Engineer: The target is a PTS EIIB type-3 domain-containing protein: MKKIYLFCSAGMSTSMLAQEMQNVADAHGLPLEVKAYSHSKIGDIVEQLHPDCILLGPQVKYLYEETNRRFKETAPVAVIDASDYGMMNGEKVLKTAIKLIKSFKK

The starting nanobody, numbered sequentially along its chain, is: QVQLQESGGGLVQAGGSLRLSCAASGSTIDDIRMGWYRQAPGKQRELVAVIYLDATKYADSVKGRFTISRDNAKNTVYLQMDSLRPEDTAVYYCNALDFFNGGEEYWGQGTQVTVSS

Co-folded model of the target and the binder:
């Protein structure tokens, strides 16, 4: 099961985007797990659960440099495109995450 | 367009093993969700196993007995079937789903697996 985790300020929008991405994965039978967590939990969640892709909501894009510095050797880190986030384009965000996983080299 | 050709089916006694192969052509399978489905007489086609980005998922009825794998260099997917039971008797179909190309699905012609008691 590949793990794609979203981190943002606490809010319903990030959970709804994660659920939309999960619905897309399930509709295509992809063995992917998509979950949303509070940005305050990035360290604990990444170290405990070892996601294969780390996505930051646009509202917390200021966390990108530190998050990438800390975890780039274990998983790709990216900021979700603000338009995709605002439009709840779960399919496009999921495709972006899959491309990151595919191209990731330790 | 992805073309799929299964091989490796046949008759085997209960407790035996078979290895199915699915050779793909027309596209590389790196990004493709590959899977095996089966259909027993009088039943609906059911999922057996899928593989995508090296993540796998199995039907509960085959967990611990069947293993899906792929060899990207050979563009081939395998189903290793161990500890076979008469209930595994079915036509086994290779399946490919191209998520990045509109979710297009492709199917092989199927290979018969018959497990005698």
């Amino acid at each position: 099961m590949k793990k794609i985790y979203l981190f943002c300020s606490a809010g319903m929008s990030t959970s709804m985007l994660a659920q939309e991405m999960q619905n897309v994965a399930d509709a295509h039978g992809l063995p992917l797990e998509v979950k949303a967590y509070s940005h305050s939990k990035i360290g604990d969640i990444v170290e405990q659960l070892h996601p294969d892709c780390i996505l930051l909501g646009p509202q917390v894009k200021y966390l990108y440099e530190e998050t990438n510095r800390r975890f780039k050797e274990t998983a790709p880190v990216a900021v979700i495109d603000a338009s995709d986030y605002g439009m709840m384009n779960g399919e496009k965000v999921l495709k972006t995450a899959i491309k990151l996983i595919k191209s990731f080299k330790k | 367009q992805v073309q799929l050709q299964e091989s490796g089916g046949g008759l085997v006694q209960a407790g035996g093993s078979l290895r199915l192969s699915c050779a793909a052509s027309g596209s590389t399978i790196d990004d493709i969700r590959m899977g095996w489905y089966r259909q027993a007489p009088g039943k609906q086609r059911e999922l057996v196993a899928v593989i995508y980005l090296d993540a796998t998922k199995y039907a509960d009825s085959v967990k611990g007995r069947f293993t899906i794998s792929r060899d990207n260099a050979k563009n081939t997917v395998y189903l290793q079937m161990d500890s076979l039971r008469p209930e595994d008797t079915a036509v086994y179909y290779c399946n490919a789903l191209d998520f990045f190309n509109g979710g297009e699905e492709y199917w092989g012609q199927g290979t018969q697996v018959t497990v005698s008691s």

Analyst: All structures and binding effects here are computed, not measured.

Engineer: The binder's Y52, in CDR2, lies against the target's L30, P31, L32 and I98. With Y52→N, would the complex be more or less stable?

Analyst: Far less stable, by prediction, and no reliable binding arrangement emerges. A small polar amide probably cannot cover that hydrophobic patch as the ring does.

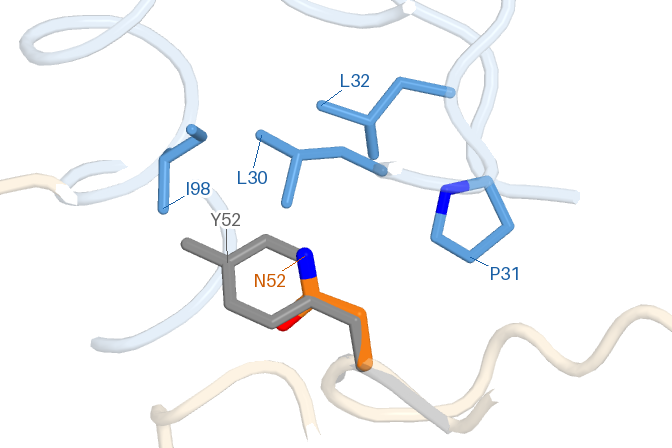
Y52→N laid onto the earlier pose, with the old side chain gray, the new one orange and target residues L30, P31, L32 and I98 blue. Throughout, dashed lines are the polar contacts of just the one model drawn; a bond that most other predictions lack is treated as absent in the text.

Engineer: Describe the change in predicted affinity from Y52→W, at that same patch.

Analyst: Predicted affinity falls sharply, and the placement is uncertain. Being aromatic is evidently not enough, so tyrosine's particular size and shape may matter.

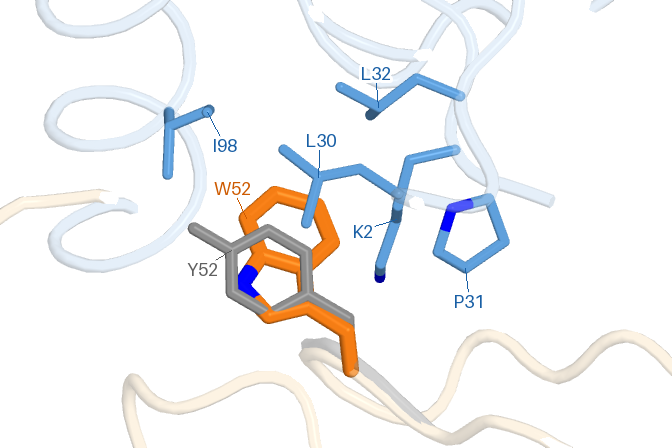
Y52→W beside target K2, L30, P31, L32 and I98.

Engineer: Next come Y52→I, L53→F, F99→D and G103→L together. Besides Y52's patch, L53 contacts the target's K2 and I98. In CDR3, F99 nestles among target V24, H28, L30, L94, K95 and I98, while G103 grazes H28. What would you anticipate?

Analyst: A steep decline in predicted binding, with no dependable model of the complex. Putting a charge in F99's largely hydrophobic site is a plausible cause, as is losing Y52, but this design cannot separate them.

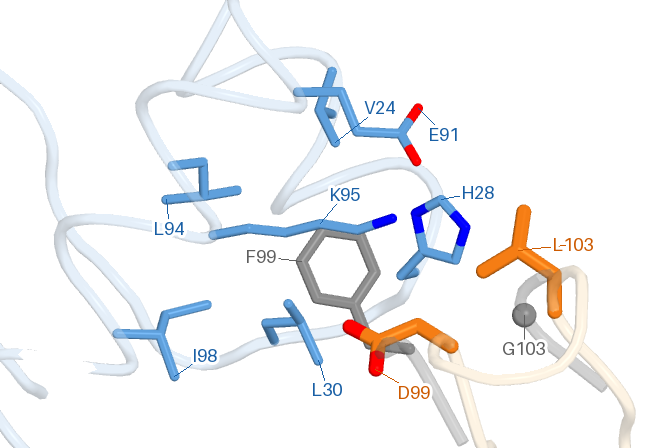
F99→D and G103→L laid onto the earlier pose, near target V24, H28, L30, L94 and I98.

Engineer: G103 only brushes the target's H28. How does binding shift, if at all, with G103→R?

Analyst: Predicted binding hardly shifts, so the glycine stays. The arginine leans on H28 and forms a salt bridge with target E91, but it also approaches the positive K95. Attraction and repulsion may cancel.

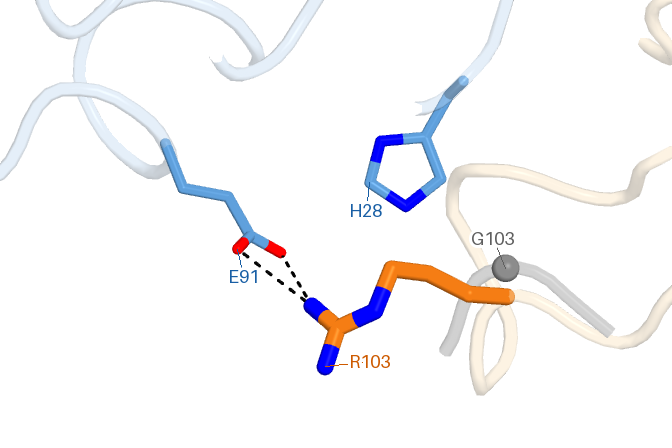
G103→R with target H28 and E91.

Engineer: R33, in CDR1, hydrogen-bonds to the backbone of target H28 and touches L30. How does R33→G compare with the running best?

Analyst: It is predicted to bind more weakly. Glycine makes no lasting contact, which suggests that arginine's long reach and hydrogen-bonding tip are useful here.

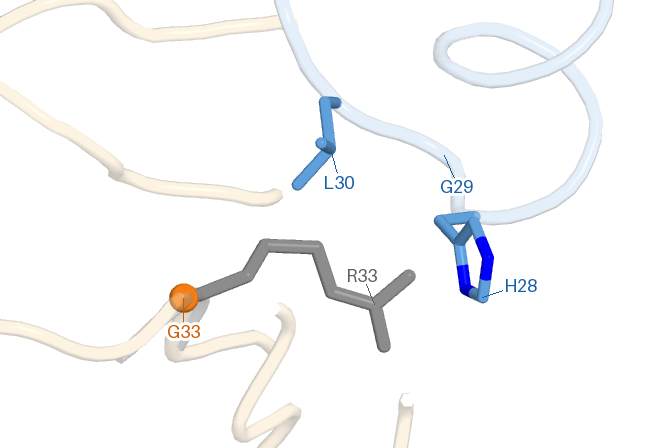
R33→G near target H28, G29 and L30.

Engineer: F99 sits between two target helices, one bearing V24 and H28, the other L94 and I98. After F99→I, does the binder hold on more or less avidly?

Analyst: Much less avidly, the prediction says, and it finds no convincing position. Isoleucine is hydrophobic too, but its shorter, branched shape probably fails to fill the ring's space.

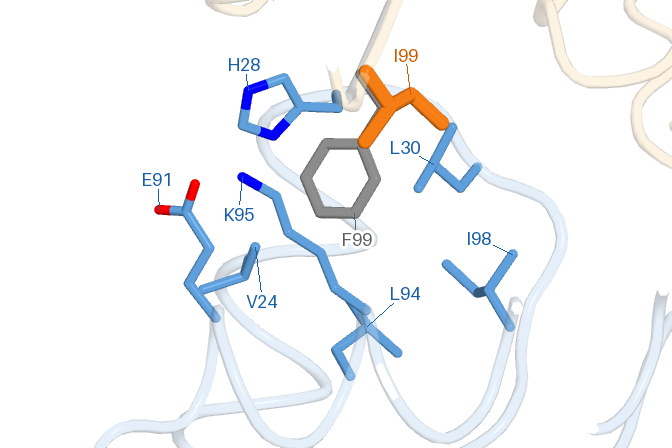
F99→I laid onto the earlier pose, among target V24, H28, L30, L94 and I98.

Engineer: Take Y52→D, L53→M, A55→L and G103→A. On the target, Y52 covers the L30 patch, L53 meets K2 and I98, A55 touches M1 and P31, and G103 skims H28. Is the complex more or less stable?

Analyst: It is predicted to be far less stable, with no trustworthy geometry. Replacing Y52 might suffice, given the single mutations there, but the other changes could contribute.

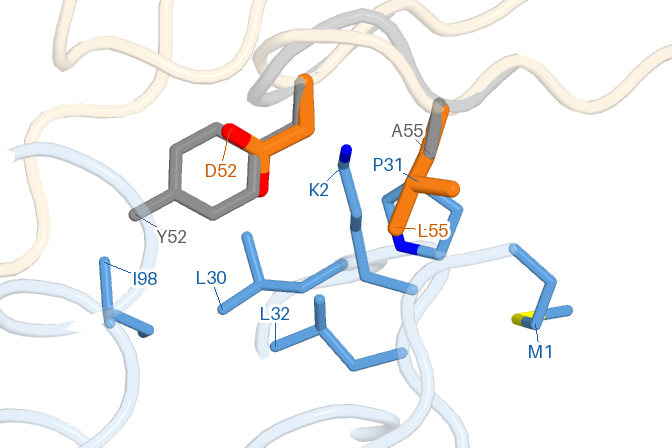
Y52→D and A55→L laid onto the earlier pose, near target M1, L30, P31 and I98.

Engineer: What happens to predicted affinity with D30→E, R33→P, Y52→R and A55→P? The binder's D30 is just within reach of target K102, R33 bonds to H28's backbone, and Y52 and A55 flank P31.

Analyst: It drops heavily, and the docking is unresolved. Two useful side chains disappear, and the prolines may distort the binder's backbone, so no single mutation takes the blame.

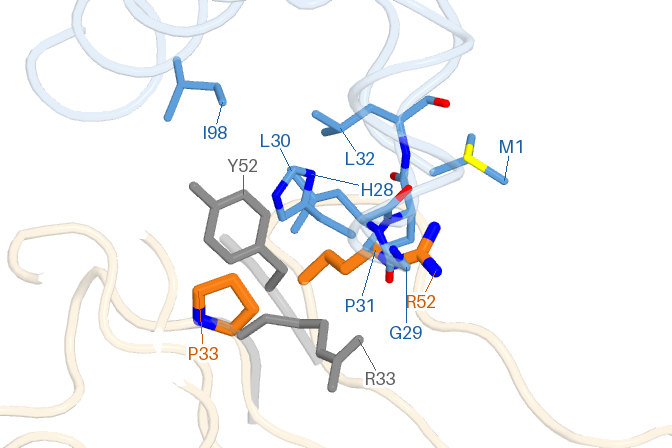
Y52→R and R33→P laid onto the earlier pose, near target H28, L30, P31 and I98.

Engineer: The binder's F100 rests on target K95, I98 and K99. What would you expect from F100→D?

Analyst: Essentially no change in predicted binding, and it is not carried forward. Aspartate gives up those contacts but forms a salt bridge with target K102. This lysine-rich helix face seems to accept either nonpolar contact or an opposite charge.

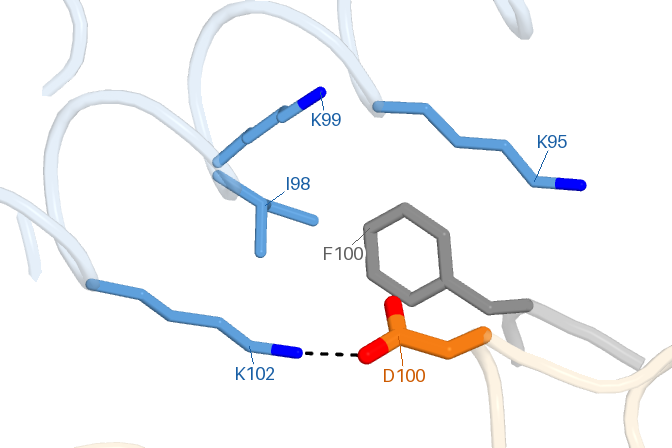
F100→D beside target K95, I98, K99 and K102.

Engineer: D30, in CDR1, has only glancing contact with the target's K102. Does binding shift with D30→S?

Analyst: It shifts upward in the prediction, making this the running best. Serine has no persistent contact with the target, so the contacts do not explain the gain.

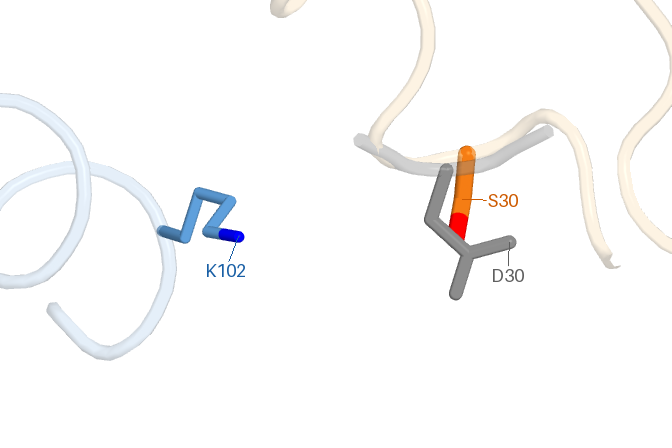
D30→S near target K102.

Engineer: Its neighbor D31 lies against target K102 and forms a salt bridge with it. How does D31→E compare with the running best?

Analyst: It is predicted to bind about as well, and D31 stays. Glutamate keeps the salt bridge and makes a backbone hydrogen bond with K102. The flexible lysine can probably accommodate either acid.

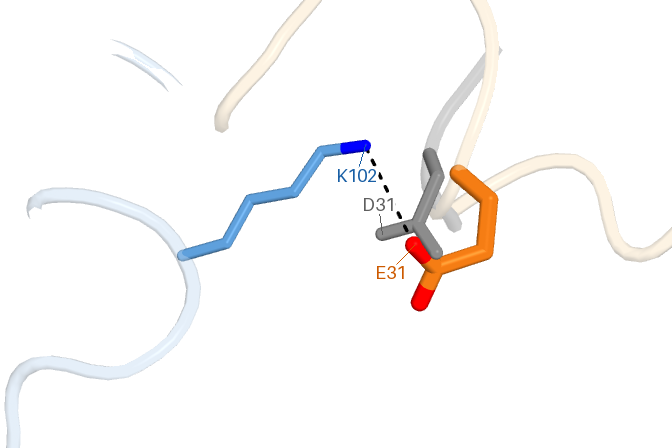
D31→E with target K102.

Engineer: Back at the site lined by target V24, L30, L94 and I98, is binding more or less avid after F99→G?

Analyst: Far less avid, as modelled, with no credible bound position. Removing the ring presumably leaves the site empty and may loosen CDR3.

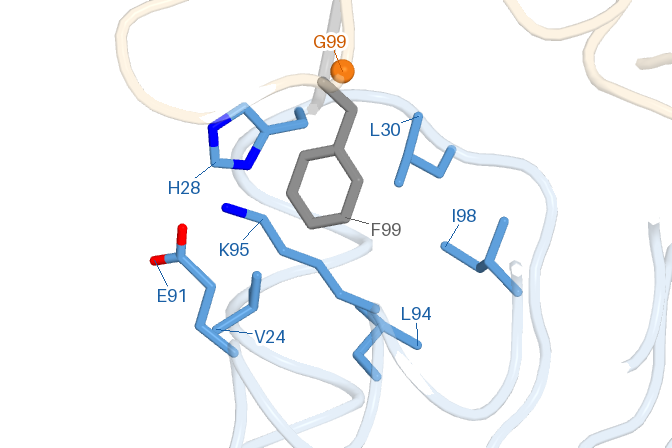
F99→G laid onto the earlier pose, among target V24, H28, L30, L94 and I98.

Engineer: In the running best, A55 touches the target's M1, K2 and P31. Would A55→D make the complex more or less stable?

Analyst: Less stable, by prediction. Aspartate still touches M1 and K2, and gains both a salt bridge to K2 and a hydrogen bond to its backbone. But it loses P31, and the binder's Y52 loses target I98. The new bonds may come at the cost of displacing CDR2.

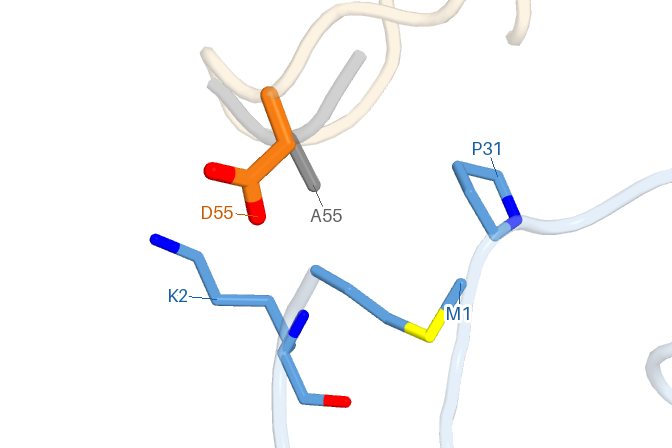
A55→D with target M1, K2 and P31.

Engineer: And how does predicted affinity change with A55→M, against those same three residues?

Analyst: It falls a long way. Methionine keeps all three and reaches target L32, and the binder's D54 gains a salt bridge with K2. However, binder L53 loses its backbone hydrogen bond with K2. Both larger residues disturb a neighbor, suggesting that alanine's small size lets the loop sit properly.

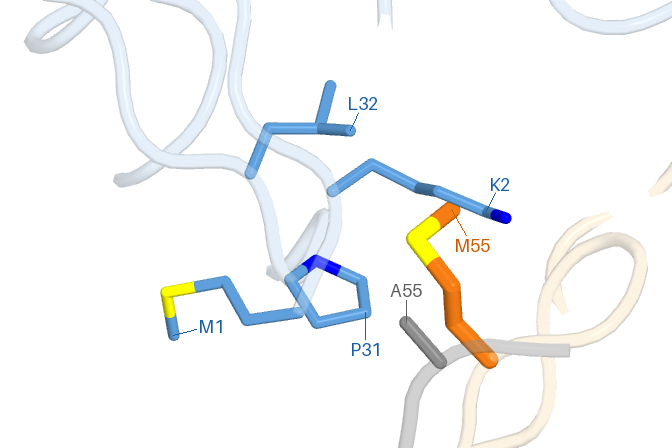
A55→M with target M1, K2, P31 and L32.

Engineer: K57, in CDR2, only grazes the target's P31. What do you anticipate from K57→E?

Analyst: A predicted improvement, and it joins D30→S in the running best. Glutamate settles against target M1 and P31. No salt bridge appears, so closer contact or the removal of a positive charge near a lysine-rich surface may be responsible.

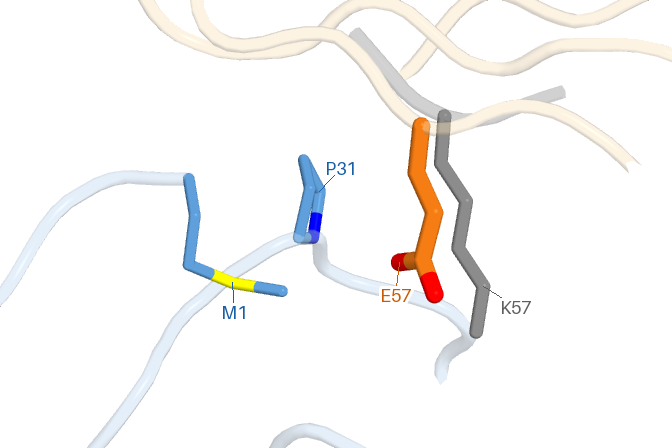
K57→E with target M1 and P31.

Engineer: Now R33→W, T56→M, E57→Q and F99→Y. R33 bonds to target H28's backbone and touches G29 and L30. T56 lightly brushes M1 and P31, E57 rests on both, and F99 occupies its site between the helices. How does binding shift?

Analyst: Sharply downward in the prediction, and the arrangement is uncertain. Tryptophan may not reproduce R33's hydrogen bond, and tyrosine's hydroxyl may not suit F99's site, but neither is tested alone.

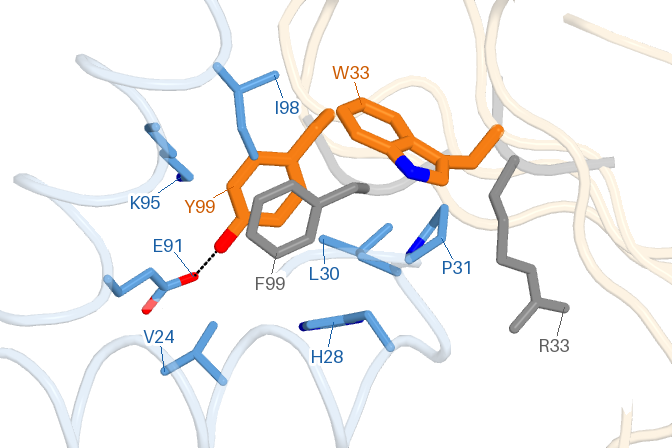
F99→Y and R33→W near target V24, H28, L30, K95 and I98.

Engineer: Consider E57→M, F100→L, N101→G and G102→D. E57 contacts target M1 and P31, F100 contacts K95, I98 and K99, and N101 and G102 have no regular partner. How does this compare with the running best?

Analyst: It is predicted to bind more tightly and becomes the running best. M57 keeps M1 and P31 and adds target G29, while L100 keeps all of F100's partners. G101 and D102 make no sustained contact. Methionine may fit that loop better, or CDR3's shape and charge may help, but the gain belongs to the four mutations together.

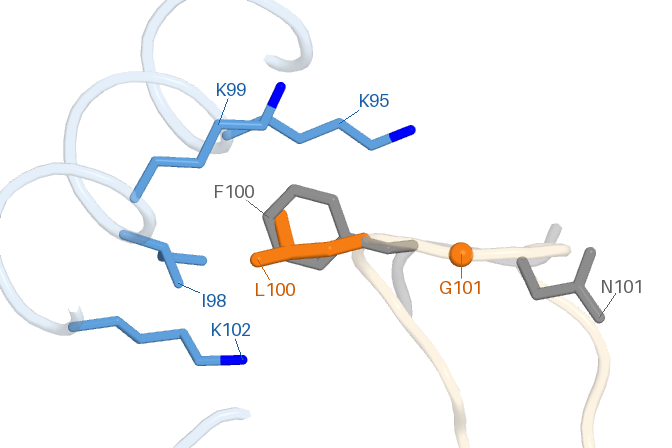
F100→L and N101→G beside target K95, I98, K99 and K102.

Engineer: Which design is best overall?

Analyst: That one, with a confidently modelled interface and far better predicted binding than the start. It carries D30→S, K57→M by way of glutamate, F100→L, N101→G and G102→D: QVQLQESGGGLVQAGGSLRLSCAASGSTISDIRMGWYRQAPGKQRELVAVIYLDATMYADSVKGRFTISRDNAKNTVYLQMDSLRPEDTAVYYCNALDFLGDGEEYWGQGTQVTVSS

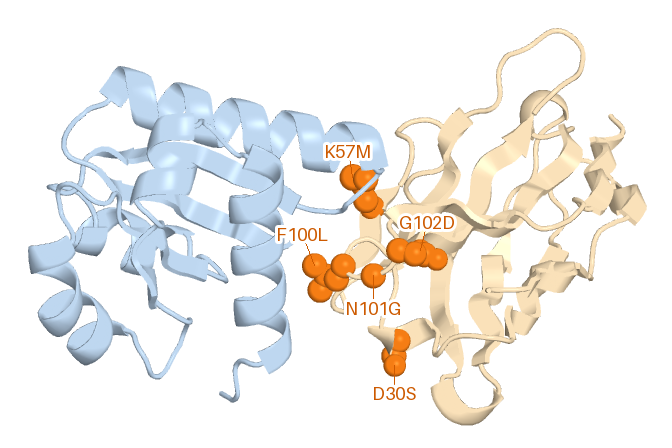
The final complex, with the target pale blue, the binder pale orange and side chains that differ from the start as orange spheres.

Engineer: What does this target want from a binder?

Analyst: The predictions favor a closely fitted hydrophobic core: phenylalanine at binder position 99 between the target's helices, and tyrosine at 52 over target L30, P31 and I98. Every design replacing either fares far worse. Around them, they favor arginine at 33 to reach target H28's backbone and a small alanine at 55. The binder's L53 and L97 complete the interface against target K2 and H28 respectively, though neither is varied alone.

The edges allow more freedom. Serine is preferred to aspartate at 30, and glutamate to lysine at 57, where methionine also serves in the final combination. Position 100 accepts phenylalanine, aspartate or, in that combination, leucine. The predictions argue against reshaping the two central rings, enlarging position 55 or relying on added salt bridges, which at 55, 100 and 103 bring no predicted gain.